The starting design is a nanobody directed at a bacterial DUF4258 domain-containing protein.

Target sequence: MLDVVFIWNEEPGGNVEHIADNNLYPEDIECAYETALRFGISRSSGRQIFYGQAGDDSEILVVYEELDATTWYVVTAYRVGEEG

Starting nanobody, numbered sequentially rather than by an antibody scheme: QVQLVESGGGLVQAGGSLRLSCAASGRTSNINAMGWFRQAPGKEREIVGAIARVRGPTYYADSVRGRVTISRDYAQNTVYLQMNSLKPEDTAVYYCAAGLYVELIPSGLRVEYDYWGQGTQVTVSS

Computed backbone of the complex, before any changes:
């Protein structure tokens, strides 16, 4: 059970489509959060980030916004070292 | 920028209690951990405890474990240090610190402390 609810927008232009461009899906993000140990702020964008492991054990960086303390919106996510 | 202001220090008799407050202002949404430190005259600054923003895990130094509690408000703009059963050796200047980066580890929290307050004096008389 996650202690955070992730908001997923499945409409065109939404965040599900956006992370799918990086071959990541909501379940990868939720999997990474369950074991996430590192939290910070992106130096390039100033947005909140965490690191975790996707379903295939690859490390991902997740960029998110807190809508409130327990409700998060994923802005983007990508595998560490494979941004592009 | 983040500014931190400690308050609540003072003189208290041994066995007493005291609650310190740390008010954060500025870009506080970027803070991922807050900690309390203390420094007695002639000694090195030491951690008292810390709390992470996400999930709220805490760490306490062995010298104060069981006697102190760190808590925070919902927005995480203010962090408190409740100290009970105070001893003369708790006499020190207490500092609040904030970090933008935190790693949760089995032994506690690893925090890069980016911002520091000016400190508040706590004096415990026998």
């Amino acid at each position: 059970m996650l202690d955070v609810v992730f908001i997923w927008n499945e409409e065109p232009g939404g965040n599900v489509e956006h992370i799918a461009d990086n071959n990541l899906y909501p379940e990868d993000i939720e999997c990474a959060y369950e074991t996430a140990l590192r939290f910070g702020i992106s130096r390039s964008s100033g947005r909140q980030i965490f690191y975790g492991q996707a379903g295939d054990d690859s490390e991902i960086l997740v960029v998110y916004e807190e809508l409130d303390a327990t409700t998060w919106y994923v802005v983007t996510a990508y595998r560490v070292g494979e941004e592009g | 920028q983040v500014q931190l202001v400690e308050s609540g220090g003072g003189l208290v008799q041994a066995g007493g209690s005291l609650r310190l407050s740390c008010a954060a202002s500025g870009r506080t949404s970027n803070i991922n951990a807050m900690g309390w430190f203390r420094q007695a005259p002639g000694k090195e600054r030491e951690i008292v405890g810390a709390i992470a923003r996400v999930r709220g895990p805490t760490y306490y130094a062995d010298s104060v474990r069981g006697r102190v509690t760190i808590s925070r408000d919902y927005a995480q703009n203010t962090v408190y240090l409740q100290m009970n059963s105070l001893k003369p050796e708790d006499t020190a200047v207490y500092y609040c610190a904030a970090g933008l980066y935190v790693e949760l580890i089995p032994s506690g929290l690893r925090v890069e402390y980016d911002y520091w307050g000016q400190g508040t004096q706590v004096t415990v008389s026998s």

All structures and outcomes described here are computed predictions, and none has been tested experimentally.

The nanobody lays CDR3 along the target strand that runs from R38 to I41. Its V102 and L104 make backbone-to-backbone hydrogen bonds with target F39 and L37, while its Y101 and E103 rest against target R38. From CDR1, N30 touches target I41 and N32 touches target F39. In CDR2, R53 forms a salt bridge with target E66, V54 sits against target Y33, F39 and W72, and R55 hydrogen-bonds to the target backbone at Y33 and A36. Framework residue Y74 meets target A69.

Mutations are always in the nanobody, and each design is compared with its parent, the best design up to that point.

## Design 1: E112P

E112, in CDR3, only grazes target R43. With proline in its place, the nanobody is predicted to bind more tightly, and this design becomes the parent. P112 has no persistent contact with the target, so contacts do not explain the gain. Proline restricts the backbone and may help hold the long loop in a suitable shape.

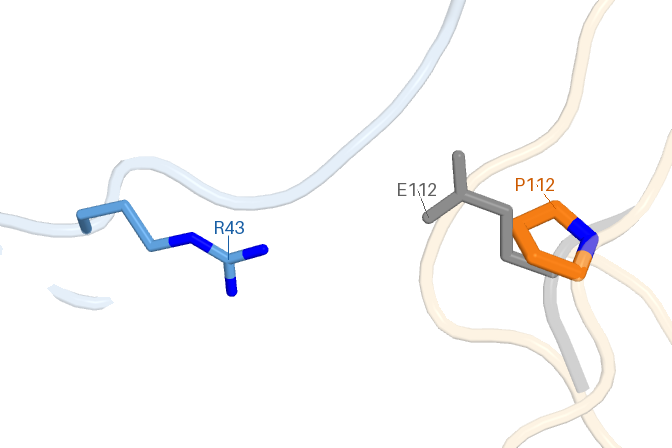
E112P near target R43, with the old side chain in gray, the new one in orange and target residues in blue. Throughout, dashed lines are the polar contacts of just the one model drawn; the text goes by what most predictions agree on, which may be fewer bonds.

## Design 2: L100N, Y101F and L104F

In CDR3, L100 brushes target F39, G40 and I41, Y101 lies against R38 and F39, and L104 touches L37 and F39. The predicted effect is positive, and all three mutations are carried forward.

N100 settles against target I41, F101 now meets G40 and I41, and F104 keeps the leucine's partners and backbone bond. The phenylalanines may suit this largely nonpolar stretch, but no single mutation can be given the credit.

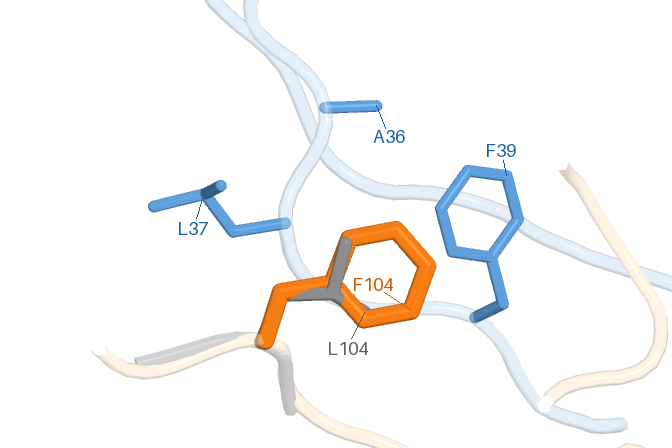
L104F with target A36, L37 and F39.

## Design 3: N30P, E103Y and F104I

In the parent, N30 touches target I41, E103 lies against R38, and F104 covers L37 and F39. Predicted affinity falls sharply, and the mutations are dropped. The model cannot place this nanobody reliably, so its contacts are unknown. Losing a negative charge beside target R38, constraining CDR1 or removing the ring at 104 could each contribute.

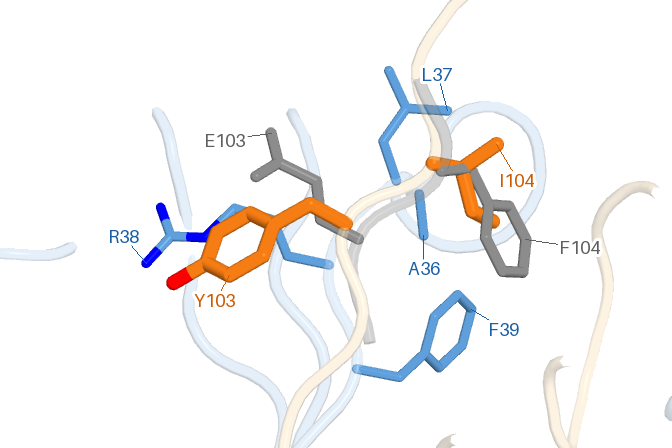
F104I and E103Y with target A36, L37, R38 and F39.

## Design 4: V102H

V102 pairs its backbone with that of target F39, in the middle of the CDR3 contact. The histidine variant is expected to be a much weaker binder and is set aside. No dependable binding arrangement emerges. Valine's branched side chain favors an extended backbone, so a bulkier, more polar histidine may upset the pairing with the target strand.

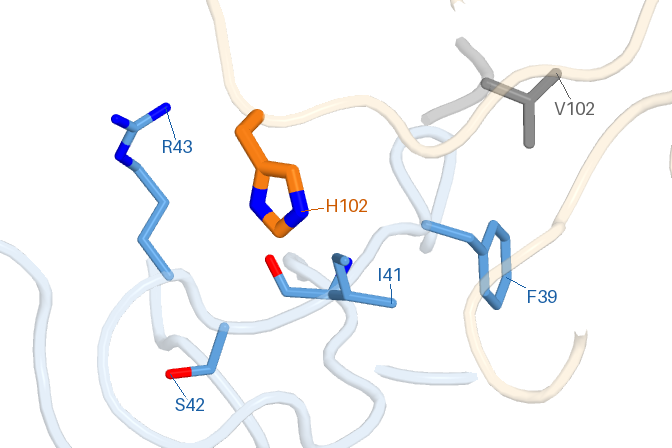
V102H laid onto the parent's pose, with target F39, I41, S42 and R43.

## Design 5: F104S

F104 hydrogen-bonds through its backbone to target L37 and rests its ring against L37 and F39. Serine here is predicted to destabilize the complex severely, so the parent stays.

S104 keeps both the bond and the contact with L37 but does not reach F39. Nanobody N32 and R55 lose hydrogen bonds to the target backbone at G40 and A36, although Y74 picks up target L2. The backbone bond at 104 appears insufficient without a nonpolar side chain to cover F39.

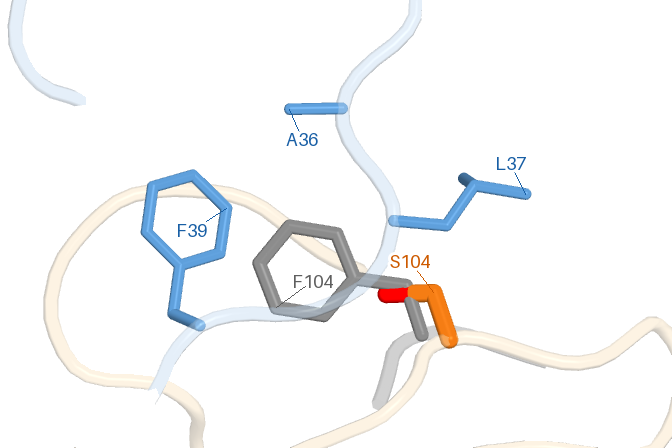
F104S with target A36, L37 and F39.

## Design 6: V54P, F101Y and F104L

V54 sits against target Y33, F39 and W72, F101 against G40 and I41, and F104 against L37 and F39. The latter two mutations restore starting residues. This design is predicted to bind far more weakly and is not kept.

P54 loses target Y33, Y101 loses I41 and L104 loses F39, while nanobody V102 gains contact with F39. Thinner nonpolar packing is a plausible cause, though the mutations cannot be judged separately.

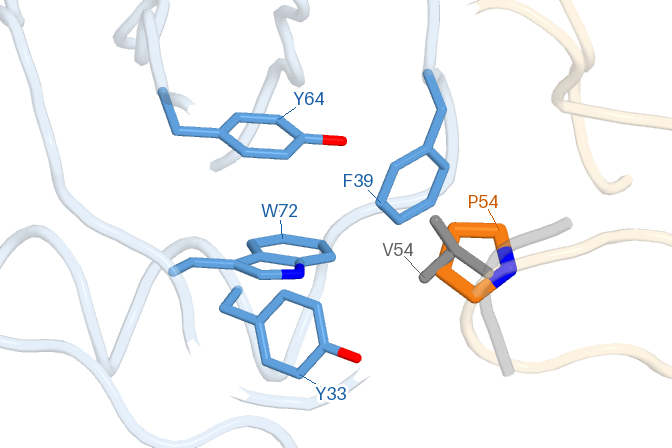
V54P with target Y33, F39, Y64 and W72.

## Design 7: N32F

N32, in CDR1, touches target F39 and hydrogen-bonds to the backbone of G40. Predicted affinity rises with phenylalanine, and this design becomes the parent.

The hydrogen bond is gone, but the ring spreads over target F39, G40, I41 and Q48. CDR3 also engages further: N100 gains a backbone-to-backbone bond with target I41, F101 reaches Y51, and V102 touches F39. Glycine has no side chain, so G40 probably leaves room for a flat ring to lie close to the strand.

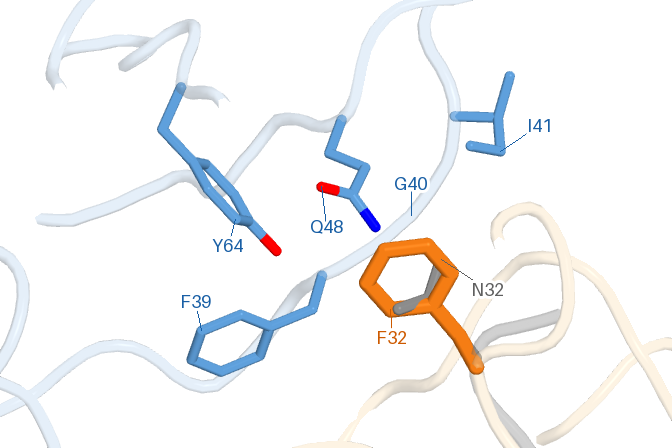
N32F with target F39, G40, I41, Q48 and Y64.

## Design 8: V54P, R55G and F101Y

In the new parent, V54 touches target F39 and W72. R55 lies along Y33 and F39, hydrogen-bonding to Y33 and to the backbone at Y33 and A36, and F101 contacts R38, F39, G40 and Y51. The predicted effect is strongly negative, and the parent is retained.

The complex is too uncertain to read contacts from. Glycine cannot replace the arginine's side-chain bonds, but V54P and F101Y also appeared in design 6, so R55G need not be the cause.

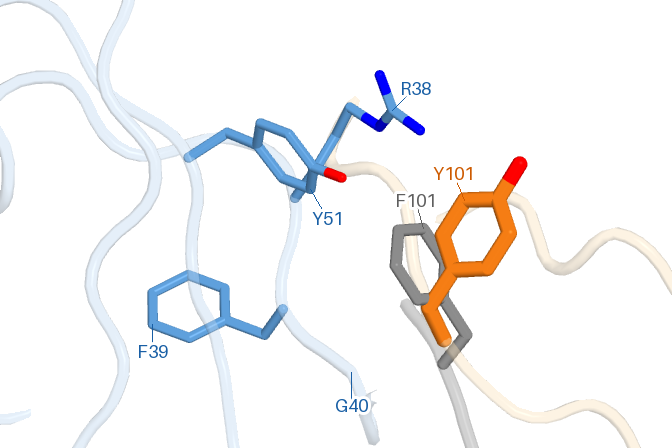
F101Y with target R38, F39, G40 and Y51.

## Design 9: V54S

V54 presents a small hydrocarbon surface to the rings of target F39 and W72. With serine, the nanobody is expected to be a far weaker binder, and valine stays.

S54 holds no lasting contact with the target. CDR1 loosens too, as S29 and F32 lose target Q48 and N30 loses I41. A small polar group probably cannot fill this aromatic site, which may help seat the neighboring loop.

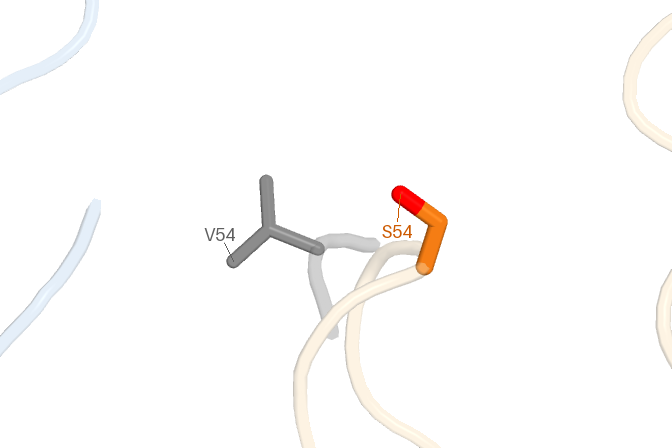
V54S, with the parent laid onto the new pose and no target residue close enough to be drawn.

## Design 10: F32L, V54Y and F104S

All three original residues touch target F39, with F32 also covering G40, I41 and Q48, V54 meeting W72, and F104 meeting L37. The combination is predicted to destabilize the complex greatly and is discarded.

Y54 keeps the valine's partners, reaches target Y64 and hydrogen-bonds to E66. However, L32 loses Q48 and S104 loses F39. Nanobody F101 lets go of G40 and Y51, and R55 loses its bond to A36 while meeting E34. F104S was costly alone and may account for much of this, leaving the tyrosine's own effect unknown.

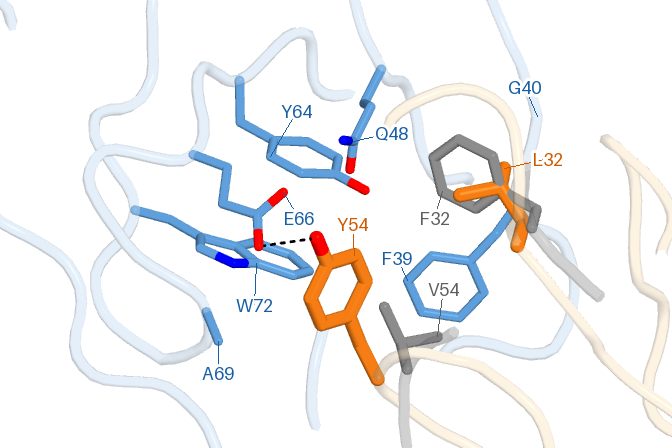
V54Y and F32L with target F39, G40, Q48, Y64, E66, A69 and W72.

## Design 11: V54E

This mutation puts a negative charge where valine meets target F39 and W72. Predicted affinity drops steeply, and the parent stands. The model finds no convincing placement for the nanobody. Burying a carboxylate against aromatic rings is likely to be costly, and nearby target E66 may repel it.

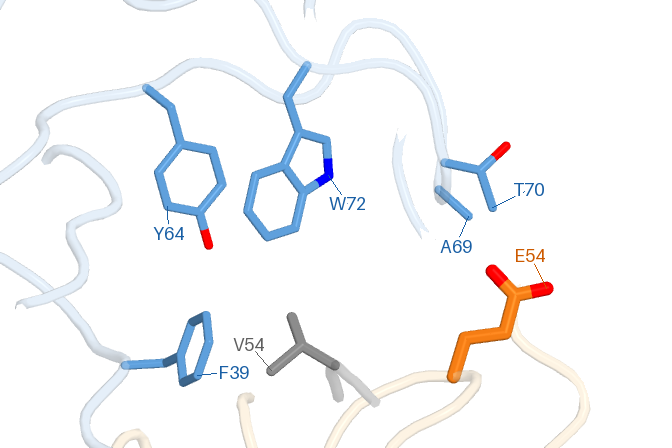
V54E laid onto the parent's pose, with target F39, Y64, A69, T70 and W72.

## Design 12: V54R

Here the valine against target F39 and W72 gives way to a long, positively charged side chain. The variant is predicted to bind much more weakly and is not adopted. R54 still touches W72 but loses F39. Since serine and both charges fare badly, the site seems to favor a compact nonpolar residue.

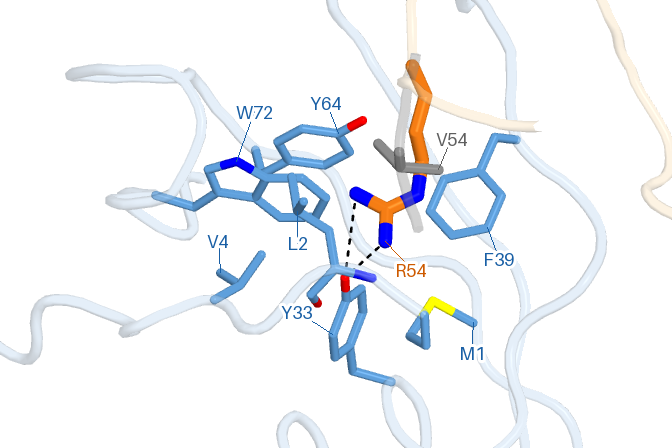
V54R with target M1, L2, V4, Y33, F39, Y64 and W72.

## Design 13: S29F, R53A and F104N

The backbone of S29 hydrogen-bonds to target Q48, R53 forms the salt bridge with E66, and F104 covers L37 and F39. The predicted effect is negative and large, so none of these is kept. No trustworthy model of the complex results. Alanine cannot make the salt bridge, and asparagine at 104 may share serine's drawback, but their contributions are not isolated.

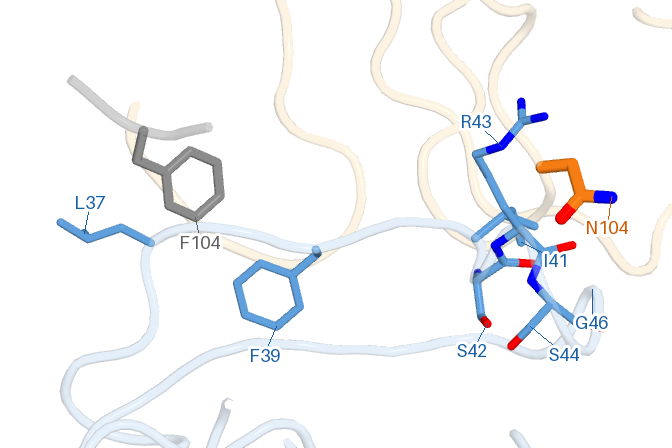
F104N laid onto the parent's pose, with target L37, F39, I41, S42, R43, S44 and G46.

## Design 14: F32W

F32 lies across target F39, G40, I41 and Q48. Enlarging it to tryptophan is expected to give a much weaker binder, and phenylalanine stays.

W32 hydrogen-bonds to target Q48 and reaches W72, but leaves I41. In CDR2, V54 loses W72 and R55 loses its bond to the A36 backbone. The larger ring appears to gain its new contacts by crowding CDR2 out of place.

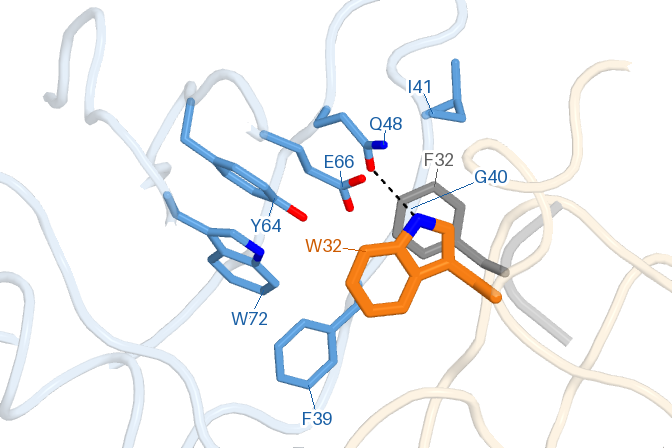
F32W with target F39, G40, I41, Q48, Y64, E66 and W72.

## Design 15: F32T

The same ring, spanning target F39 to I41 and Q48, is replaced by a small, partly polar side chain. The nanobody is predicted to bind more weakly, and the parent is unchanged.

T32 touches only target F39 and G40. Nanobody S29 loses its bond to Q48, N30 loses I41, and F101 loses Y51. Threonine seems too short to span the site, consistent with phenylalanine's advantage over asparagine.

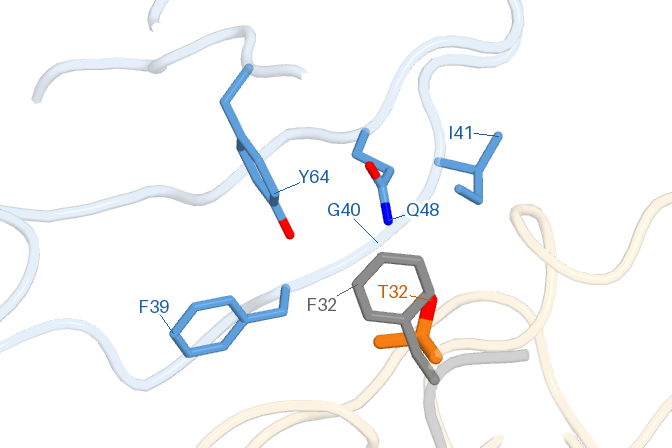
F32T with target F39, G40, I41, Q48 and Y64.

## Design 16: S29L, N30Y and V54F

S29 bonds through its backbone to target Q48, N30 touches I41, and V54 meets F39 and W72. Predicted affinity falls a long way, and the mutations are rejected.

The nanobody sits differently on the target. Neither L29 nor Y30 stays in contact, F54 trades target F39 for L2 while keeping W72, and R55 no longer lies against Y33. The added bulk may not fit the parent's arrangement, though which mutation is responsible is unclear.

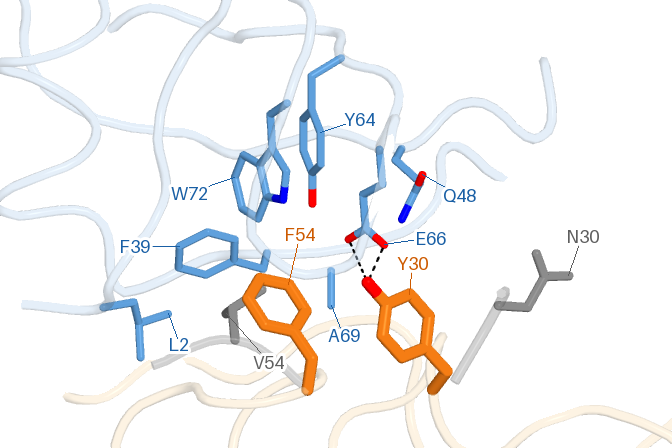
V54F and N30Y with target L2, F39, Q48, Y64, E66, A69 and W72.

## What the predictions favor

The best design overall is design 7, carrying N32F, L100N, Y101F, L104F and E112P. It is predicted to bind far more tightly than the starting nanobody, and its interface is modelled with confidence.

Final sequence: QVQLVESGGGLVQAGGSLRLSCAASGRTSNIFAMGWFRQAPGKEREIVGAIARVRGPTYYADSVRGRVTISRDYAQNTVYLQMNSLKPEDTAVYYCAAGNFVEFIPSGLRVPYDYWGQGTQVTVSS

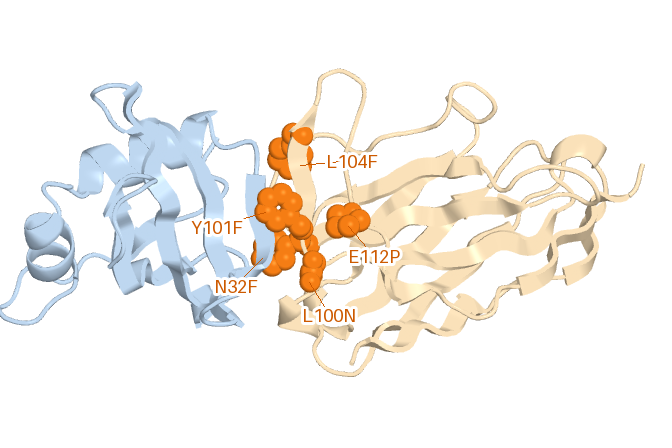
The final complex, with the target in pale blue, the nanobody in pale orange and the side chains that differ from the start as orange spheres.

The predictions favor a binder that pairs its backbone with target L37, F39 and I41, here through positions 104, 102 and 100, and surrounds target F39 with well-fitted nonpolar side chains. On the nanobody, this means phenylalanine at 32, valine at 54 and 102, and a sizeable hydrophobic residue such as phenylalanine at 104. Proline at 112 is favored as well, apparently indirectly.

The best design also has N100 and F101 along the target strand, R53 paired with target E66, R55 bonded to target Y33 and A36, and E103 beside target R38. These are reasonable to keep, although none was varied alone.

The changes to avoid, according to the predictions, are polar or charged residues at 54, histidine at 102, serine at 104, and either a small polar residue or an oversized ring at 32. A new hydrogen bond is unlikely to help if it comes at the expense of the close fit around target F39.